Biochemist: The target is an acyl carrier protein from Alphaproteobacteria: MDDEQFEKLVKVIRRTFAQPQLEISRHTTAADVPGWDSLSNLFLIMEIEASFGVSLSADELAQLPDMGALGDFIGSREPQ

The starting antibody Fv, with each chain numbered sequentially, is: VH: QVQLVQSGAEVKKPGSSVKVSCKASGGSISNYAISWVRQAPGQGLEWMGGISPLFGITNYAQKFQGRVTITADESTSTAYMELSSLRSEDTAVYYCARSRGLLPFGGNMYVWGQGTMVTVSS VL: QSVLTQPPSVSGAPGQRVTISCTGGNSNIIEDDFVHWYQQLPGAAPKLLIYGSNNRPSGVPDRFSGSQSGTSASLAITGLQADDEADYYCQSGDIIQKEAFFGGGTQLTVL

A model of the two together, with the target as the first chain:
Amino acid sequence: MDDEQFEKLVKVIRRTFAQPQLEISRHTTAADVPGWDSLSNLFLIMEIEASFGVSLSADELAQLPDMGALGDFIGSREPQ
Amino acid sequence: QVQLVQSGAEVKKPGSSVKVSCKASGGSISNYAISWVRQAPGQGLEWMGGISPLFGITNYAQKFQGRVTITADESTSTAYMELSSLRSEDTAVYYCARSRGLLPFGGNMYVWGQGTMVTVSS
Amino acid sequence: QSVLTQPPSVSGAPGQRVTISCTGGNSNIIEDDFVHWYQQLPGAAPKLLIYGSNNRPSGVPDRFSGSQSGTSASLAITGLQADDEADYYCQSGDIIQKEAFFGGGTQLTVL
């Protein structure tokens, strides 16, 4: 995922967790994001679908170690 | 493809309330939110509030806080917007709109209802 | 509180290019959230034109495009046609206040 698309993913995460100042890099993990629980996990999956048109299961998300891996996953499935 | 069908036009007196319905054809419980947007004659669009029907989570525009109530009935795939203490300035077309995602605000409104004209006159 | 600002009107001849700006003034809402664009033809409900700042829904021609940078978003329309004569609105959100805002709208005239 290029830098422009990753910036969109950062917006999705900040919007989902209502934290506009949250610092997110490709190395950021779920543990680094305050307030990440099973409900917000569902909201994140749905906001990713809304913003990128990419379907993502909870099991798939759980296997991705960081936001860089999440970005690469999204980029590989994004419709053109 | 979902369609949103709204209740018919209403004429109201100042101080009364109006309740507008918005029914989704195709009955979906998927990842969506419903927003209510109004447009006074010759004016722009104004977001009033929204609901995430799956969880009943609502957010309201600060301007309408305390006068607007947005609800949903999943069993009938219908959302409702009630605006109380009506004034002449509330004369407008009221739209419902459906967006993707579960957050009740800020989504892309990809389906719109036909609009409901509400006229408030003494 | 900040309001999304659009020019009240723009005009262009058939075949030309126009742009419509959307700015948040002193607020960070355009920086913090996505911008969506809507077309409203006379007497009609609004229609989603651009979402997520630069994506086109199915059925929207590629002569409509969106961009977003810093505190500003822009809608570009190339190859203007008479049927493009409409009102155009941007929409974004304040993720702290959990509110959505529309811009004031831009009336496009095709001369």
């Amino acid at each position: 995922m290029d830098d422009e698309q990753f910036e969109k993913l950062v917006k999705v995460i900040r919007r989902t967790f209502a934290q506009p100042q949250l610092e997110i890099s490709r190395h950021t993990t779920a543990a680094d994001v305050p307030g990440w629980d099973s409900l917000s996990n569902l909201f994140l999956i749905m906001e990713i679908e809304a913003s990128f048109g990419v379907s993502l299961s909870a099991d798939e998300l759980a296997q991705l170690p960081d936001m860089g891996a999440l970005g690469d996953f999204i980029g590989s499935r994004e419709p053109q | 493809q979902v369609q949103l069908v709204q209740s018919g036009a209403e004429v109201k007196k100042p101080g009364s309330s109006v309740k507008v319905s918005c029914k989704a054809s195709g009955g979906s419980i998927s990842n969506y939110a419903i927003s209510w947007v109004r447009q006074a004659p010759g004016q722009g669009l104004e977001w009033m509030g929204g609901i995430s029907p799956l969880f009943g989570i609502t957010n309201y525009a600060q301007k309408f806080q305390g006068r607007v109530t947005i609800t949903a009935d999943e069993s009938t795939s219908t959302a409702y917007m009630e605006l109380s203490s009506l004034r002449s300035e509330d004369t407008a077309v009221y739209y419902c709109a459906r967006s993707r995602g579960l957050l009740p605000f800020g989504g892309n409104m990809y389906v719109w209802g036909q609009g409901t004209m509400v006229t408030v006159s003494s | 509180q900040s309001v999304l600002t659009q020019p009240p009107s723009v005009s262009g001849a058939p075949g030309q290019r126009v742009t419509i700006s959307c700015t948040g003034g002193n607020s960070n809402i355009i920086e913090d959230d996505f911008v969506h664009w809507y077309q409203q033809l006379p007497g009609a409900a609004p229609k989603l034109l651009i979402y997520g700042s630069n994506n086109r829904p199915s059925g929207v021609p590629d002569r409509f495009s969106g961009s977003q940078s810093g505190t500003s978003a822009s809608l570009a329309i190339t190859g203007l046609q008479a049927d493009d004569e409409a009102d155009y609105y941007c929409q974004s959100g304040d993720i702290i206040q959990k509110e959505a805002f529309f811009g004031g709208g831009t009336q496009l005239t095709v001369l």

Structural biologist: Every structure and binding outcome here is a prediction, with no affinity measurement behind it.

Biochemist: If the starting design acquires H:N31L + H:F105Y, which way is binding predicted to move?

Structural biologist: Sharply downward, so neither is kept. Originally, H:Asn31 in CDR-H1 rests against the target's Met46, and the backbone of H:Phe105 in CDR-H3 hydrogen-bonds to the target's Arg15. The variant cannot be placed reliably on the target, so its contacts offer no explanation.

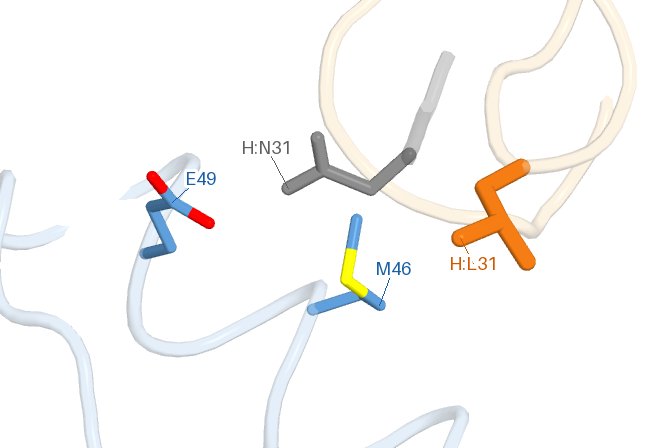
H:N31L near target Met46 and Glu49, with the old side chain gray, the new one orange and target residues blue. Each close-up shows one of several predicted models, with close polar atoms joined by dashes; the discussion ignores those that don't recur across predictions.

Biochemist: Is predicted binding preserved with H:G101S + H:L103G, both in CDR-H3?

Structural biologist: No, it is greatly reduced, and the starting design stays. H:Ser101 gains a hydrogen bond to Glu47 (residues without a prefix are the target's). But H:Leu103 packs against Arg15, Phe43 and Glu47, whereas glycine only grazes Glu47. The lost packing may outweigh the new bond.

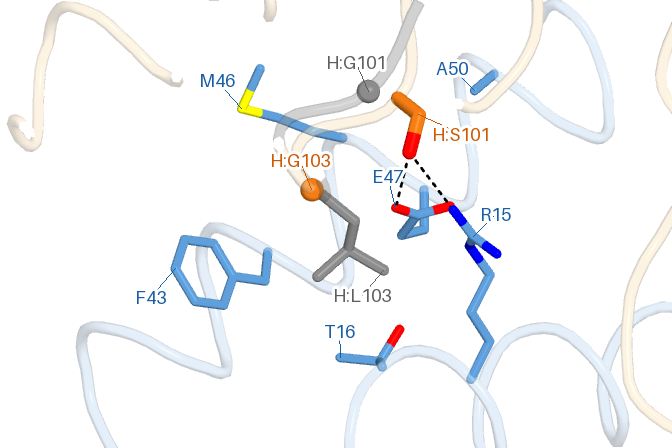
H:G101S + H:L103G with target Arg15, Phe43 and Glu47.

Biochemist: Does H:F55Y + H:L102I make a better binder in the model?

Structural biologist: No, it is about the same, and is not adopted. H:Phe55 in CDR-H2 covers Leu39, Leu42 and Phe43, while tyrosine lies on Met46 instead. H:Ile102 retains leucine's contacts with Phe43 and Met46, loses Leu42 and adds a backbone hydrogen bond to Glu47. This hydrophobic patch seems to tolerate some repacking.

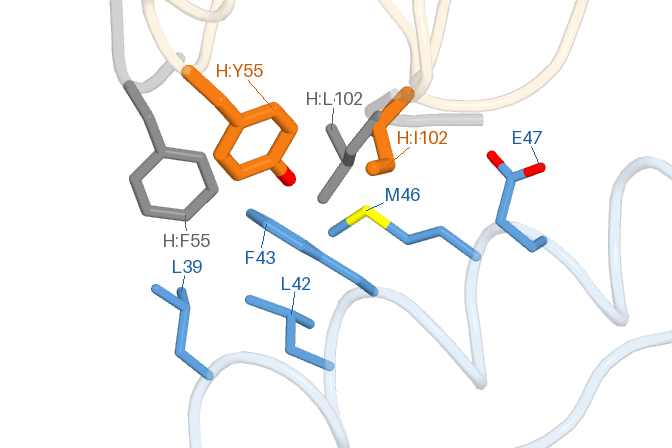
H:F55Y + H:L102I with target Leu39, Leu42, Phe43 and Met46.

Biochemist: Is H:Y32R + L:G52F expected to bind less well than the best design so far?

Structural biologist: No, better, and both carry forward. H:Tyr32 has no stable contact, but arginine reaches Met46 as H:Asn31 lets go. In CDR-L2, L:Gly52 only brushes Lys8, whereas phenylalanine lies over Ala50 and Ser51. A ring can plausibly bury those small residues, though the credit belongs to the pair.

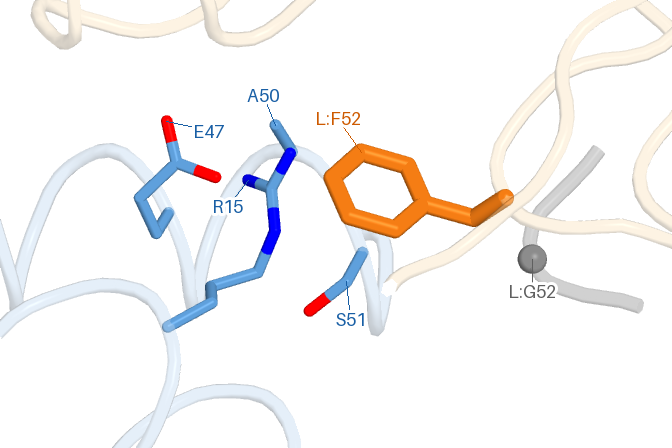
L:G52F with target Ala50 and Ser51.

Biochemist: Is H:L102Y + L:I95Q predicted to outperform that design?

Structural biologist: No, it underperforms badly and is dropped. H:Tyr102 touches Phe43, Met46 and Glu47 but not Leu42. In CDR-L3, L:Gln95 keeps isoleucine's contact with Arg15 and loses Pro20. Both substitutions bring polar groups to nonpolar contacts, which may be the cost.

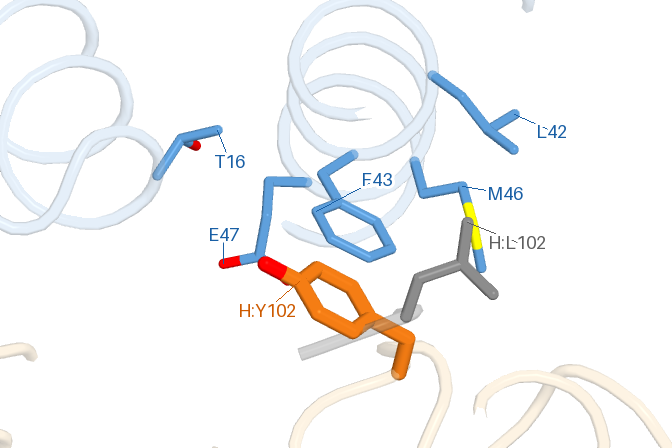
H:L102Y with target Leu42, Phe43, Met46 and Glu47.

Biochemist: Suppose the best design so far takes L:D33G. Where does modelled binding go?

Structural biologist: Far downward, so the aspartate stays. From CDR-L1, L:Asp33 forms a salt bridge with Arg15 and a backbone hydrogen bond to Lys11. Glycine loses both and hardly reaches Lys11. This lone substitution suggests that a negative charge here matters, although glycine may also loosen the loop.

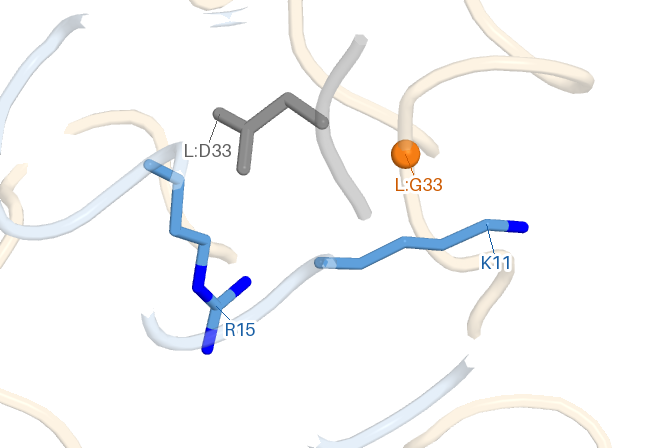
L:D33G with target Lys11 and Arg15.

Biochemist: Does computed binding hold up with L:D33N + L:F52I?

Structural biologist: No, it falls steeply, and both are discarded. L:Asn33 hydrogen-bonds to Arg15 but has no charge for a salt bridge. L:Ile52 touches Lys8 and Ser51, leaving the Ala50 that phenylalanine covers. Either change could be responsible.

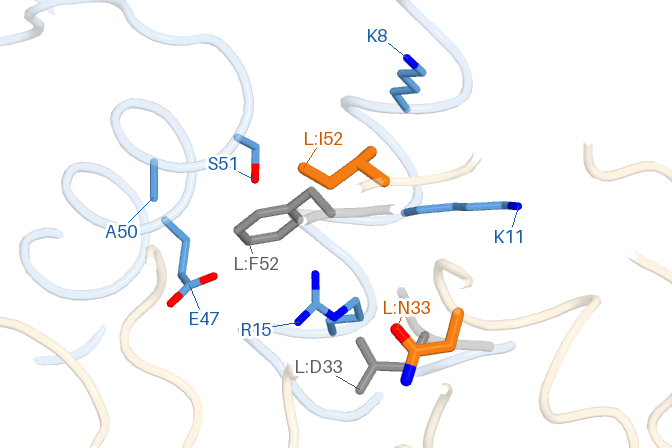
L:D33N + L:F52I with target Lys8, Arg15, Ala50 and Ser51.

Biochemist: Would H:R100L + H:G107D, in CDR-H3, give a better predicted binder?

Structural biologist: Yes, and this becomes the best design so far. H:Arg100 by now only skims Met46 and Ala50, whereas leucine settles against Ala50. H:Gly107 has no lasting contact, but aspartate forms a salt bridge with Arg15, despite lying near the like-charged Glu47. Closer packing and charge pairing may both contribute.

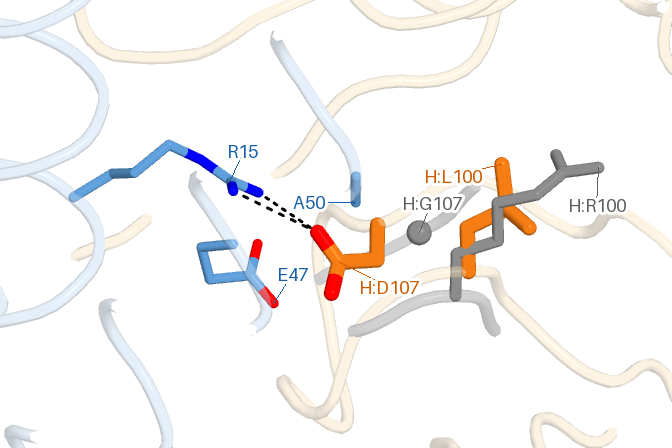
H:R100L + H:G107D with target Arg15, Glu47 and Ala50.

Biochemist: Does the model have H:D107G + L:F52G binding less well?

Structural biologist: Yes, far less well, so neither reversion is kept. H:Gly107 gives up the salt bridge to Arg15. L:Gly52 makes a backbone hydrogen bond to Lys8 but leaves Ala50 and Ser51. That supports the value of at least one of the removed side chains, without saying which.

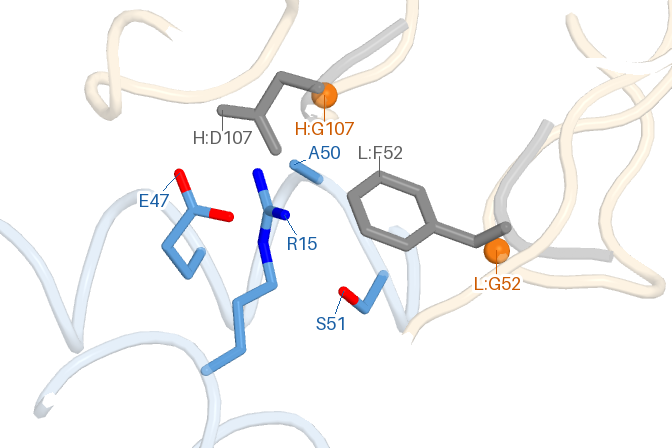
H:D107G + L:F52G with target Arg15, Ala50 and Ser51.

Biochemist: Should we expect H:G106D to outperform the best design so far?

Structural biologist: No, it is predicted to fall far behind, and glycine stays. H:Asp106 keeps glycine's backbone hydrogen bond to Arg15 and adds packing and a salt bridge there, so its own contacts don't explain the drop. Elsewhere, H:Arg32 leaves Met46 and H:Leu103 loses a backbone hydrogen bond to Glu47. Perhaps CDR-H3 needs glycine here to hold its shape.

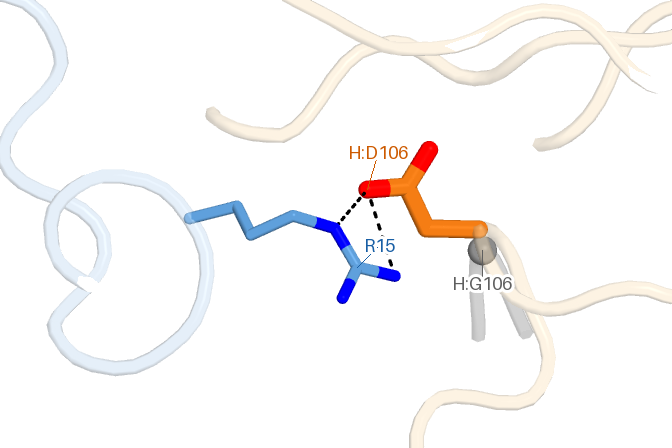
H:G106D with target Arg15.

Biochemist: If the design acquires L:G93D, which way does predicted binding move?

Structural biologist: Upward, and it carries forward. L:Gly93 in CDR-L3 has no steady contact, while aspartate forms a salt bridge with Arg15, joining L:Asp33 and H:Asp107. Arginine's broad charged tip can engage several carboxylates. That probably explains the gain, which comes even though H:Leu102 and H:Leu103 lose backbone hydrogen bonds to Glu47.

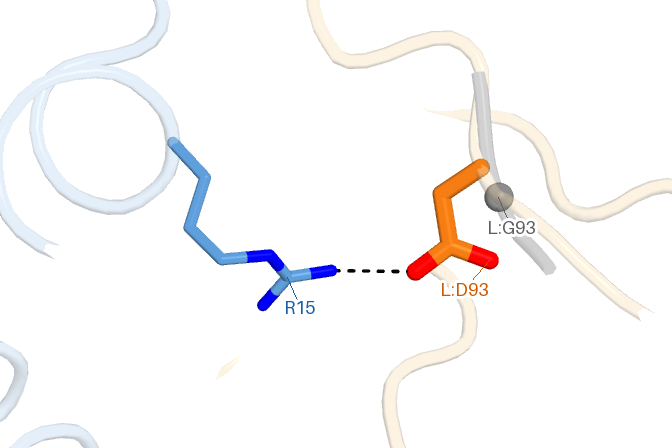
L:G93D with target Arg15.

Biochemist: Is binding preserved in the prediction for H:L100N + H:L102P?

Structural biologist: No, it is much reduced, and both leucines stay. H:Asn100 trades packing on Ala50 for a hydrogen bond to its backbone. H:Pro102 touches Phe43, Met46 and Glu47 but misses Leu42, and L:Phe52 also comes off Ala50. Poorer nonpolar coverage or a proline-constrained loop could account for it.

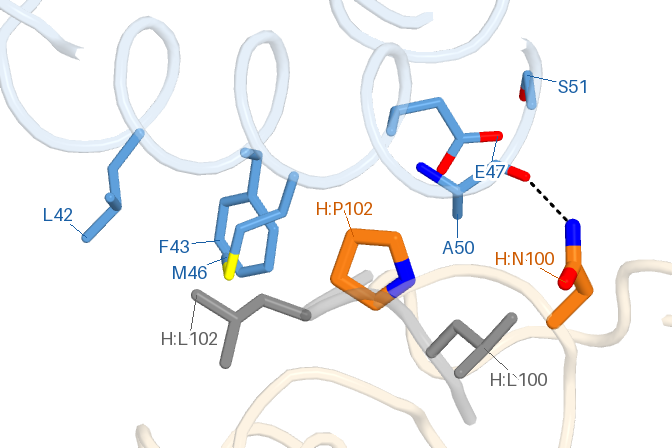
H:L100N + H:L102P with target Leu42, Phe43, Met46 and Ala50.

Biochemist: Does L:D32E + L:F34L, in CDR-L1, improve the binder in the model?

Structural biologist: No, it makes it much worse, and is set aside. L:Asp32 sits against Pro20, which the longer glutamate only brushes. L:Phe34 spans Lys8, Lys11, Val12 and Arg15, while leucine reaches just the lysines. Both positions lose packing, so this step cannot divide the blame.

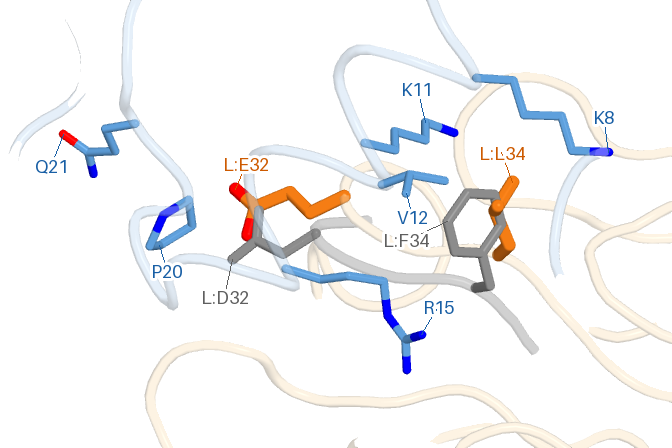
L:D32E + L:F34L with target Lys8, Lys11, Val12, Arg15 and Pro20.

Biochemist: Is L:F34L alone computed to bind less well than the best design so far?

Structural biologist: Yes, much less well, so phenylalanine stays. Leucine again misses Val12 and Arg15, and L:Asp33 again loses its backbone hydrogen bond to Lys11. The broad ring seems to fit this helix face in a way leucine cannot. This substitution could explain the previous step by itself, leaving L:D32E unresolved.

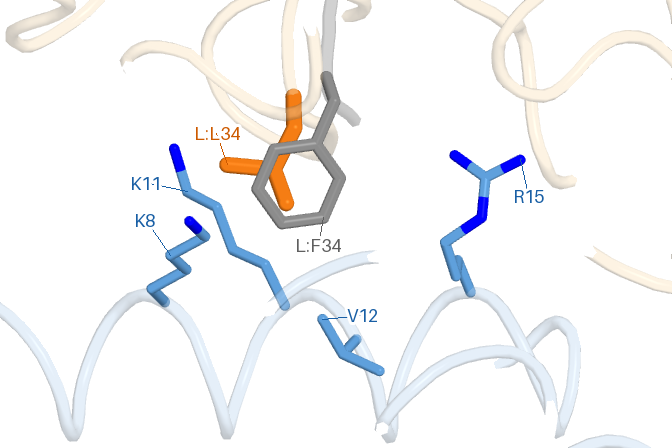
L:F34L with target Lys8, Lys11, Val12 and Arg15.

Biochemist: Does H:L103I + L:D33G come out ahead in predicted binding?

Structural biologist: No, far behind, and neither is adopted. H:Ile103 keeps leucine's contacts with Phe43 and Glu47 and adds Arg15. L:Gly33 retains the backbone hydrogen bond to Lys11 but loses its hold on Arg15, and the H:Asp107 salt bridge goes too. Since L:D33G is costly alone in an earlier design, it is the likelier cause.

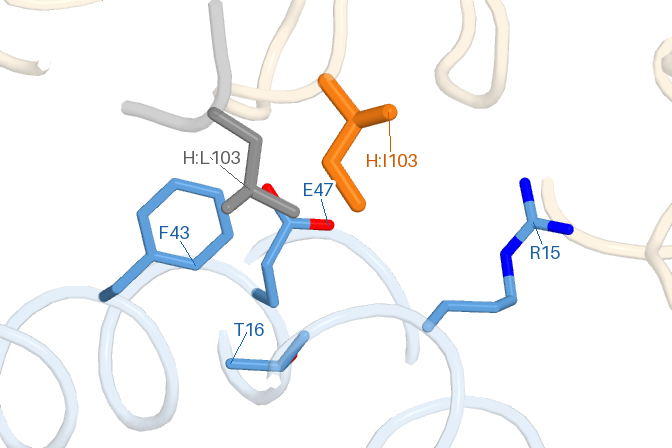
H:L103I with target Arg15, Phe43 and Glu47.

Biochemist: With H:L102Q + L:D93N, which direction would modelled binding take?

Structural biologist: Steeply downward, so both are rejected. H:Gln102 stays on Phe43 and Met46 and gains a backbone hydrogen bond to Glu47, but loses Leu42. L:Asn93 scarcely touches Arg15, where aspartate forms a salt bridge. The lost charge and a polar amide on the hydrophobic patch may each hurt.

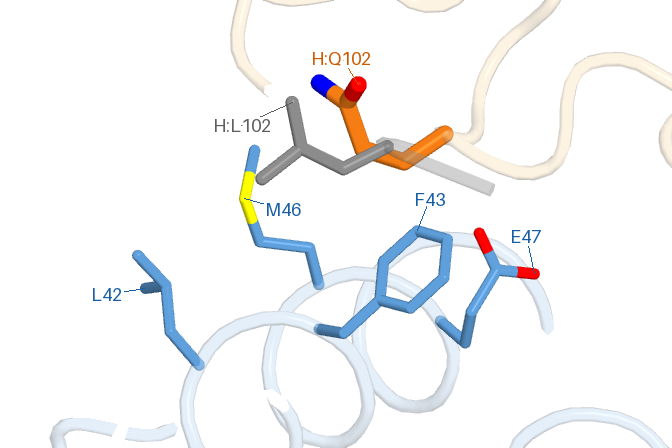
H:L102Q with target Leu42, Phe43, Met46 and Glu47.

Biochemist: Which design is best overall?

Structural biologist: The one carrying H:Y32R + H:R100L + H:G107D + L:G52F + L:G93D. It is predicted to bind far better than the starting design, with a confidently modelled interface. Its sequence is: VH: QVQLVQSGAEVKKPGSSVKVSCKASGGSISNRAISWVRQAPGQGLEWMGGISPLFGITNYAQKFQGRVTITADESTSTAYMELSSLRSEDTAVYYCARSLGLLPFGDNMYVWGQGTMVTVSS VL: QSVLTQPPSVSGAPGQRVTISCTGGNSNIIEDDFVHWYQQLPGAAPKLLIYFSNNRPSGVPDRFSGSQSGTSASLAITGLQADDEADYYCQSDDIIQKEAFFGGGTQLTVL

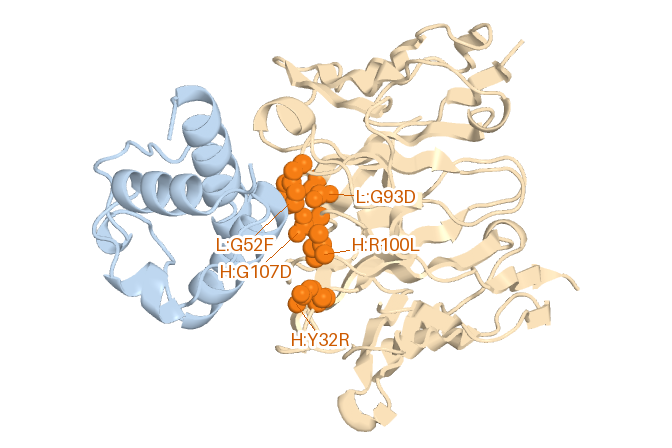
The final complex, with the target pale blue, the binder pale orange and side chains that differ from the start as orange spheres.

Biochemist: So what does this target want from a binder?

Structural biologist: The predictions favor carboxylates around Arg15, supplied by L:Asp33, L:Asp93 and H:Asp107. Single substitutions support the first two, while H:Asp107 appears only in paired changes. They also favor an aromatic ring at L:Phe34, across Lys8, Lys11, Val12 and Arg15.

On the hydrophobic patch of Leu39, Leu42, Phe43 and Met46, they favor nonpolar bulk from H:Phe55, H:Leu102 and H:Leu103, with H:Arg32 also leaning on Met46. Tyrosine at H:55 together with isoleucine at H:102 is tolerated. H:Leu100 and L:Phe52 cover Ala50, and L:Asp32 and L:Ile96 meet Pro20, though their individual contributions are uncertain.

The predictions argue against removing the acids at Arg15, shrinking L:Phe34 to leucine, or replacing H:Gly106 with aspartate. On weaker evidence from pairs, they also disfavor glycine at H:103 and tyrosine, proline or glutamine at H:102. An added hydrogen bond or salt bridge appears to help only when the surrounding fit largely survives.